Designing an antibody against yeast Ste50

The surface this antibody covers on Ste50, a protein from Saccharomyces cerevisiae, is mostly helical. It combines exposed leucines and isoleucines, a stretch rich in basic residues, and a short acidic loop. All the structures and outcomes here come from a structure prediction model, and none has been tested by experiment.

The target sequence is GSHMNNEDFSQWSVDDVITWCISTLEVEETDPLCQRLRENDIVGDLLPELCLQDCQDLCDGDLNKAIKFKILINKMRDSKLEWKD

The starting antibody Fv is VH: EVQLQESGPSLVKPSQTLSLTCSVTGDSITDGLWSWIRKFPGNKLEYMGYILYDDEIYYHPSLKSRISITRDTSKNQYYLQLNSVTTEDTATYYCARDPPDYWGQGTSVTVSS VL: DIVLTQSPATLSVTPGDSVSLSCRASQSVSKQLHWYQQKSHESPRLLIKYASELASGIPSRFSGSGSGTDFTLSINSVETEDFGMYFCQQTNNNPLTFGGGTKLEIK

A model of the two together, with the target as the first chain:
């Protein structure tokens, strides 16, 4: 299995991203979000580049879930910026 | 209990800029999706656009050349500017959060000479 | 743009009747379809979200069904406070769009 580094999301594999989503958004692995992350090969380095529409597409059109997902990505990104300082 | 309240002029002359403010209480605009929607005479509703908590913006394509949505987090307010208005912009304007949820009371704007 | 077509445009009923209002989308919106009631000089009131979920504080005589392109709002035993405009809205794709409305009026 892979070793996930929570401090450097830019190195996350798709499986690491999915693991993070399951714990952080409290979704099951069978959730469409997890399937679509895998189908689109969304690795950690791509997460900050997702606009709201991308997040909504990943969330099977669920706008409110997409907003929550995007907020969590931004919080994760902001933590990395503090970490570098 | 989030509350949204629109404010601004009720009458604007053609070719001028319509400027509206949405004042938000009960929650912070540093979270969520903040929209402008308008209702024309005849009960037609149009989604105009949004500003996201991180300043990501979406504008309806038909308005993109003349619409601006901005925010001021220190005042917990967000704003609509609509340039070069015509009588076809006469409508009731609503601010709203996280569709389908919270709506403001609406403010009526007439564009007339 | 996703076009939402509501029918009928006007529905005249007597209190106590049960009615169904239709909203048809020009392409699939999955379950990202919501219903509002709007009375004169008021903001829209959310009735049903995500096709079938009853919004907080809304009486159980209201219900919603459908997925994809065909959606229905049902009112069992219409009450006098139910008369007014009804709109559907989709949140699946930008621009978010609304239907043209159905006016529910007393016969």
């Amino acid at each position: 299995g892979s070793h996930m580094n929570n401090e450097d999301f830019s190195q996350w594999s798709v499986d690491d991203v999915i693991t993070w989503c399951i714990s952080t958004l409290e979704v099951e692995e069978t959730d469409p979000l997890c399937q679509r992350l895998r189908e689109n090969d969304i690795v950690g380095d791509l997460l900050p580049e997702l606009c709201l529409q991308d997040c909504q597409d990943l969330c099977d059109g669920d706008l409110n879930k997409a907003i929550k997902f995007k907020i969590l990505i931004n919080k994760m990104r902001d933590s990395k910026l503090e970490w570098k300082d | 209990e989030v509350q949204l309240q629109e404010s601004g002029p009720s009458l604007v002359k053609p070719s001028q800029t319509l400027s509206l403010t949405c004042s938000v209480t009960g929650d912070s605009i540093t979270d969520g999706l903040w929209s402008w929607i308008r209702k024309f005479p005849g009960n037609k509703l149009e989604y105009m656009g949004y500003i996201l908590y991180d300043d990501e913006i979406y504008y309806h394509p038909s308005l993109k050349s003349r619409i601006s949505i901005t925010r001021d987090t220190s005042k917990n307010q967000y704003y609509l500017q609509l340039n070069s208005v015509t009588t076809e912009d006469t409508a009731t304007y609503y601010c709203a959060r996280d569709p389908p949820d919270y709506w403001g009371q609406g403010t009526s704007v007439t564009v007339s000479s | 743009d996703i076009v939402l077509t509501q029918s009928p445009a006007t529905l005249s009923v007597t209190p106590g009747d049960s009615v169904s209002l239709s909203c048809r989308a020009s392409q699939s919106v999955s379950k990202q379809l919501h219903w509002y009631q709007q009375k004169s000089h008021e903001s829209p009131r959310l009735l049903i979200k995500y096709a079938s979920e009853l919004a907080s504080g809304i009486p159980s005589r209201f219900s919603g069904s459908g997925s994809g392109t065909d959606f229905t709002l049902s009112i069992n035993s219409v009450e006098t406070e139910d008369f007014g405009m009804y709109f559907c809205q989709q949140t699946n794709n930008n621009p978010l769009t609304f239907g043209g409305g159905t006016k529910l009026e007393i016969k």

Numbering runs sequentially along each chain and follows no antibody scheme. Binder residues are labelled heavy or light, and all others belong to the target. At the outset, the heavy chain meets Cys51, Leu52 and the helix from Ile67 to Asn74, while the light chain meets Gln56, Gly61, Asp62 and Asn64. Each candidate is built on the current lead, initially the starting design, and compared with it.

We begin with heavy Gly32Ala + light Gln32Phe. The glycine grazes Ile67 and Ile71, and the glutamine rests against Gly61 and Asp62. By the model, this candidate is more likely to bind, and it becomes the current lead. The alanine only brushes Ile71, but the phenylalanine covers Asp60 through Asp62, plausibly because a flat ring fits well over a glycine-containing loop. Elsewhere, heavy Asp31 gains a salt bridge to Lys75, and heavy Tyr53 loses contact with Lys70 and Ile71. The two edits' contributions cannot be separated.

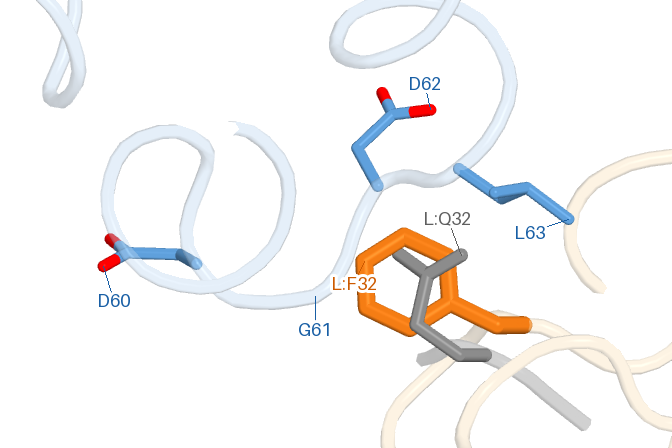
Light Gln32Phe beside Asp60, Gly61 and Asp62, with the old side chain gray, the new one orange and target residues blue. These views use one predicted model apiece and draw its polar contacts as dashes; the description keeps to bonds found in a majority of the models.

Next is heavy Thr30Asp + heavy Tyr50Lys. The threonine lightly touches Ile71 and Lys75, and the tyrosine lies against Leu52. The modelled interaction gets much weaker, and the edits are dropped. No reliable pose emerges, but one possible cause is placing a charge against a hydrophobic leucine.

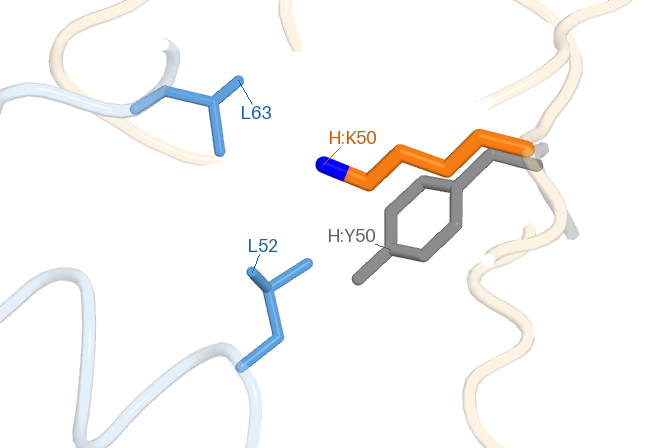
Heavy Tyr50Lys with target Leu52 and Leu63.

Consider heavy Asp31Met + heavy Ala32Tyr + heavy Tyr50Val + heavy Leu52Trp. In the current lead, these positions respectively pair with Lys75, graze Ile71, cover target Leu52, and contact target Leu52, Lys70 and Ile71. The candidate underperforms badly in silico and cannot be placed with confidence. Charge loss, crowding or removal of the tyrosine ring could each be responsible.

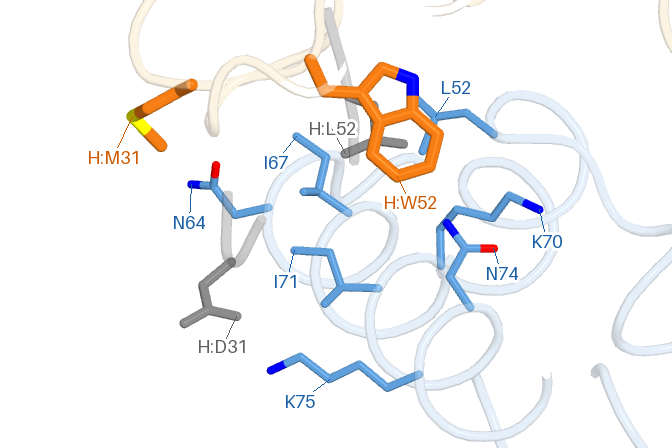
Heavy Leu52Trp and heavy Asp31Met near target Leu52, Lys70, Ile71 and Lys75.

Heavy Tyr50Val + light Tyr50Pro replaces two tyrosines. The heavy one covers Leu52, and the light one leans on Asp62 and hydrogen-bonds to it and Asn64. The model finds binding far less likely and offers no dependable pose. Valine may be too short, and proline cannot donate a hydrogen bond.

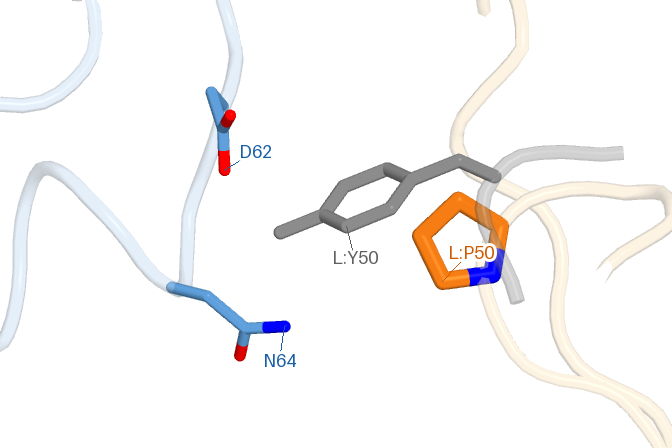
Light Tyr50Pro with Asp62 and Asn64.

Now take heavy Thr30Asp + light Asn92Leu. The threonine skims Ile71 and Lys75, while the asparagine hydrogen-bonds to Gln56 through its backbone. This pair outperforms the current lead in silico and replaces it. The leucine keeps that bond, which needs no particular side chain, and adds packing on Gly61 that may help. The aspartate barely reaches Ile71. Its presence here suggests that heavy Tyr50Lys was the trouble in the earlier pairing.

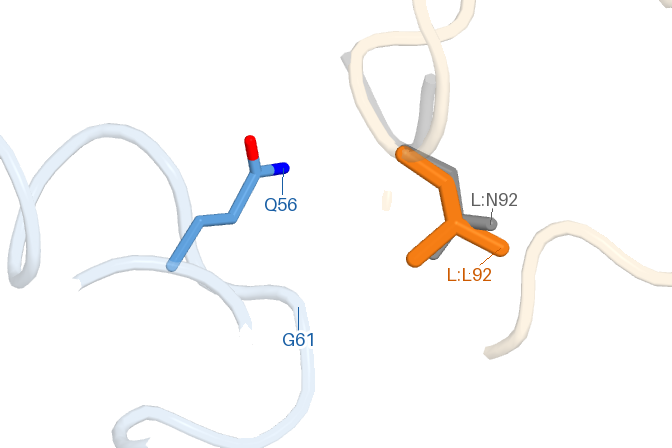
Light Asn92Leu with Gln56 and Gly61.

Heavy Pro99Leu changes a residue in the third heavy-chain binding loop that rests on Asn64. The modelled interaction gets stronger, and the edit is kept. Yet the leucine makes no steady target contact, so contacts do not explain the gain. Removing proline's backbone constraint might let the loop settle differently.

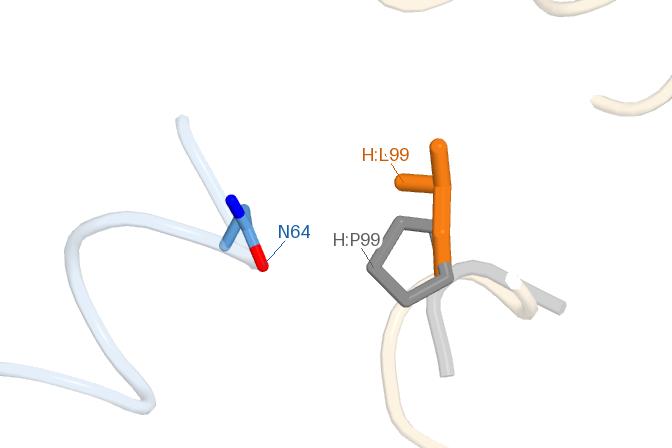
Heavy Pro99Leu with Asn64.

Heavy Asp55His + heavy Glu56Ile alters two acids. The aspartate forms a salt bridge with Arg77, and the glutamate packs against Cys51, Leu52 and Lys70 while hydrogen-bonding to the Leu52 backbone. Binding is less likely by the model, so the current lead stays. The histidine has no lasting contact, and the isoleucine retains only Lys70. This basic patch probably prefers acidic partners.

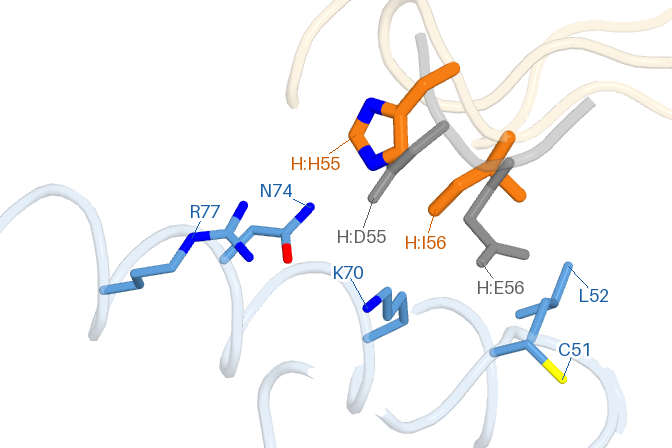
Heavy Glu56Ile and heavy Asp55His near Cys51, Leu52, Lys70 and Arg77.

The next candidate is heavy Ala32Met + heavy Leu52Tyr + heavy Tyr53Ile + heavy Glu56Arg. The alanine grazes Ile71, the tyrosine rests on Asn74, and the leucine and glutamate both contact target Leu52 and Lys70, among others. In silico it underperforms by a wide margin, with no trustworthy pose. Repulsion between arginine and Lys70 is plausible, as is crowding, but no edit is isolated.

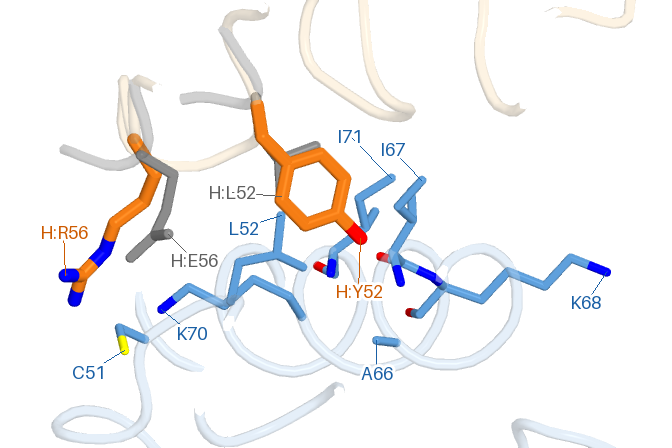
Heavy Leu52Tyr and heavy Glu56Arg, laid onto the earlier design's pose, near target Leu52, Ile67, Lys70 and Ile71.

Heavy Asp98Asn + light Thr91Gly + light Asn94Asp + light Leu96Val follows. The threonine packs on Leu63 and bonds to Gln56 through its backbone. The aspartate brushes Asn64 and Ile67, the asparagine Gln53, and the leucine Leu63. The modelled interaction weakens sharply, and the set is discarded. Light Gly91 keeps the backbone bond and heavy Asn98 settles on Ile67, but light Asp94 and light Val96 hold no steady contact. Uncovering Leu63 may be part of the cost.

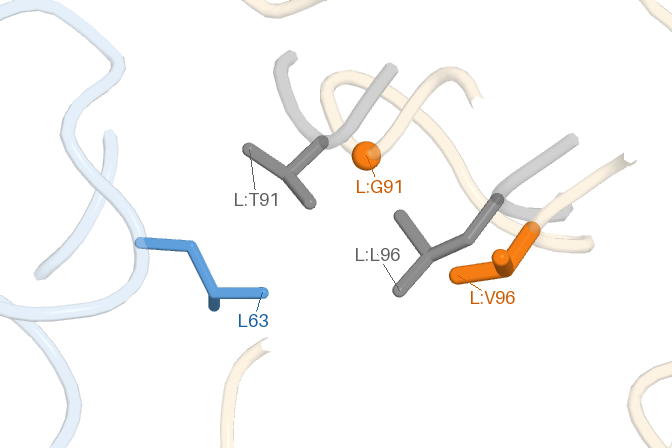
Light Thr91Gly and light Leu96Val with Leu63.

In heavy Tyr53Ser + light Asn93Gln, the original tyrosine lies on Asn74 and the asparagine has no steady target partner. The candidate performs about level in silico and is not adopted. The serine just reaches Asn74, and the glutamine stays out of contact.

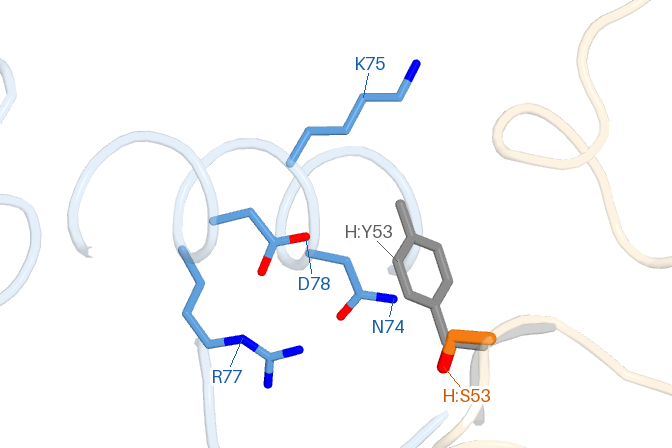
Heavy Tyr53Ser with Asn74, Lys75, Arg77 and Asp78.

Heavy Tyr53Ser alone removes the same ring from Asn74. The modelled interaction is essentially unchanged, and the current lead stands. Serine again makes only a glancing contact, suggesting that the ring adds little.

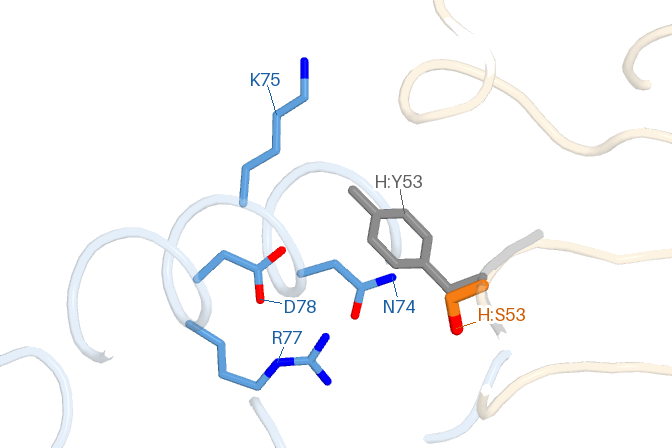
Heavy Tyr53Ser as a single edit, near Asn74 and Arg77.

Light Asn93Gln alone lengthens a side chain with no steady target contact. By the model, binding is about as likely as before, and the edit is left out. The glutamine also finds no partner, so the pair's neutral result does not seem to hide opposing effects.

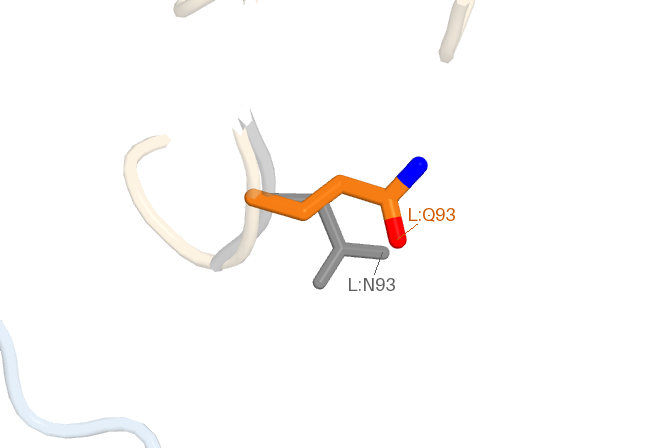
Light Asn93Gln, with no target residue close enough to draw.

Light Ala55Gln changes another position without a regular target partner. It roughly matches the current lead in silico and is not retained. The longer side chain still makes no steady contact, which probably explains why.

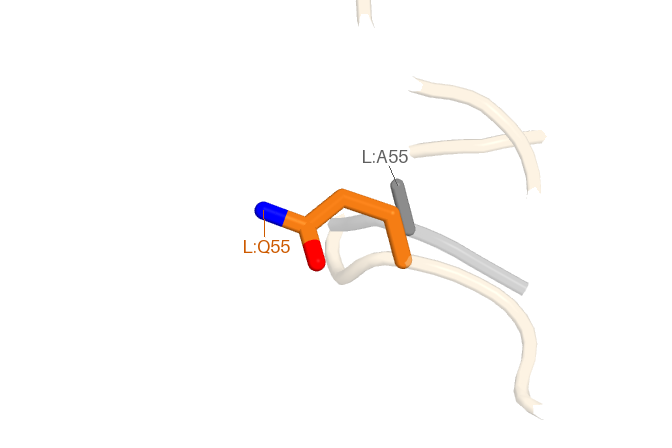
Light Ala55Gln, with no target residue near enough to show.

Light Phe32Tyr + light Leu92Asn edits the phenylalanine over Asp60 through Asp62 and the leucine that contacts Gly61 and Gln56. The modelled interaction gets weaker, so both edits are dropped. The tyrosine hydrogen-bonds to the Asp60 backbone but packs only on Gly61, and the asparagine loses steady contact. The new bond apparently does not make up for what is lost.

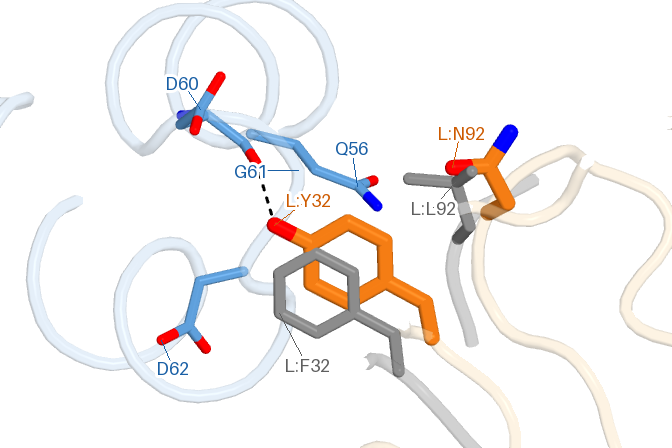
Light Phe32Tyr and light Leu92Asn with Gln56, Asp60, Gly61 and Asp62.

Now consider heavy Tyr53Ser + heavy Ile57Thr + light Tyr50Gln + light Ala55Gln. The heavy tyrosine rests on Asn74, the light tyrosine packs against and hydrogen-bonds to Asp62, and the other two lack steady contacts. The model rates this candidate more likely to bind, making it the current lead. Heavy Ser53 now hydrogen-bonds to Asn74, light Gln50 keeps a bond to Asp62, and the other two remain out of contact. Heavy Asp54 gains a salt bridge to Lys70, and heavy Leu99 reaches Asn64. Heavy Tyr53Ser and light Ala55Gln were each neutral alone, so the gain may come from the other edits or from the combination.

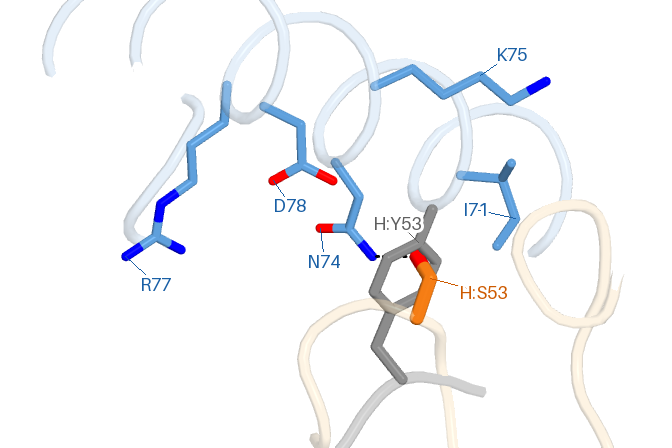
Heavy Tyr53Ser with Ile71, Asn74, Lys75 and Arg77.

Heavy Leu52Trp + light Thr91Ile enlarges the leucine that contacts target Leu52 and Lys70, and the threonine that contacts Gln56 and Leu63. The modelled interaction is far weaker, and neither edit is kept. Tryptophan adds Ile67 and Ile71 to its contacts, but isoleucine loses the Gln56 bond and only skims Gly61 and Leu63. Heavy Asp54 also loses its salt bridge. The added bulk may push neighbouring contacts apart.

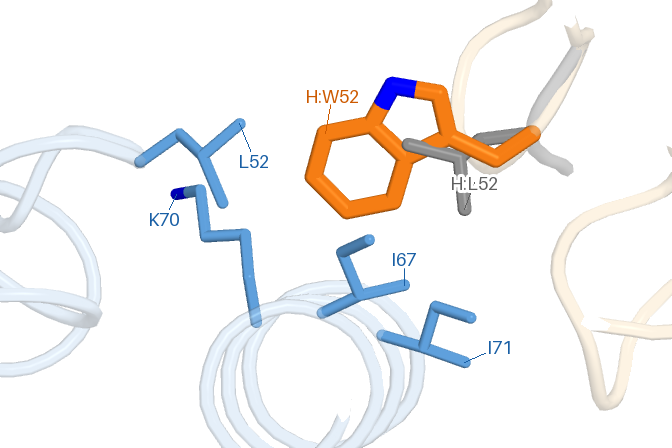
Heavy Leu52Trp, with the old binder laid onto the new pose, near target Leu52, Ile67, Lys70 and Ile71.

The best design overall carries heavy Thr30Asp + Gly32Ala + Tyr53Ser + Ile57Thr + Pro99Leu and light Gln32Phe + Tyr50Gln + Ala55Gln + Asn92Leu. By the model, it is far more likely to bind than the start, and its interface is predicted with confidence.

Its sequence is VH: EVQLQESGPSLVKPSQTLSLTCSVTGDSIDDALWSWIRKFPGNKLEYMGYILSDDETYYHPSLKSRISITRDTSKNQYYLQLNSVTTEDTATYYCARDLPDYWGQGTSVTVSS VL: DIVLTQSPATLSVTPGDSVSLSCRASQSVSKFLHWYQQKSHESPRLLIKQASELQSGIPSRFSGSGSGTDFTLSINSVETEDFGMYFCQQTLNNPLTFGGGTKLEIK

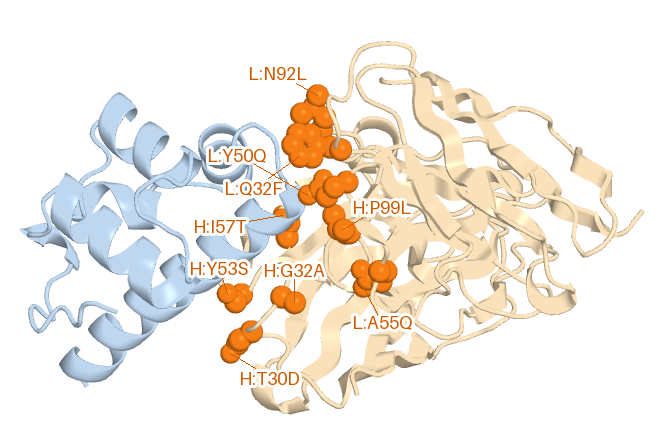
The whole final complex, with the target pale blue, the binder pale orange and side chains that differ from the start as orange spheres.

The predictions favor hydrophobic cover for this target's exposed nonpolar residues: heavy Tyr50 and heavy Leu52 on target Leu52, heavy Leu33 on Ile67, and light Thr91 and light Leu96 on Leu63. They favor acids facing the basic helix, with heavy Asp31 at Lys75 and heavy Asp54 and heavy Glu56 at Lys70. The acidic loop suits nonpolar packing from light Phe32 and light Leu92, plus a hydrogen-bond donor at light 50, while the backbones of light 91 and 92 hold Gln56. Leucine is preferred over proline at heavy 99, and a small polar residue suffices at heavy 53.

The predictions disfavor replacing heavy Tyr50, putting large aromatics at heavy 52, removing the acid at heavy 56, and shrinking or enlarging light Thr91. These warnings all come from combined edits, so each is an inference.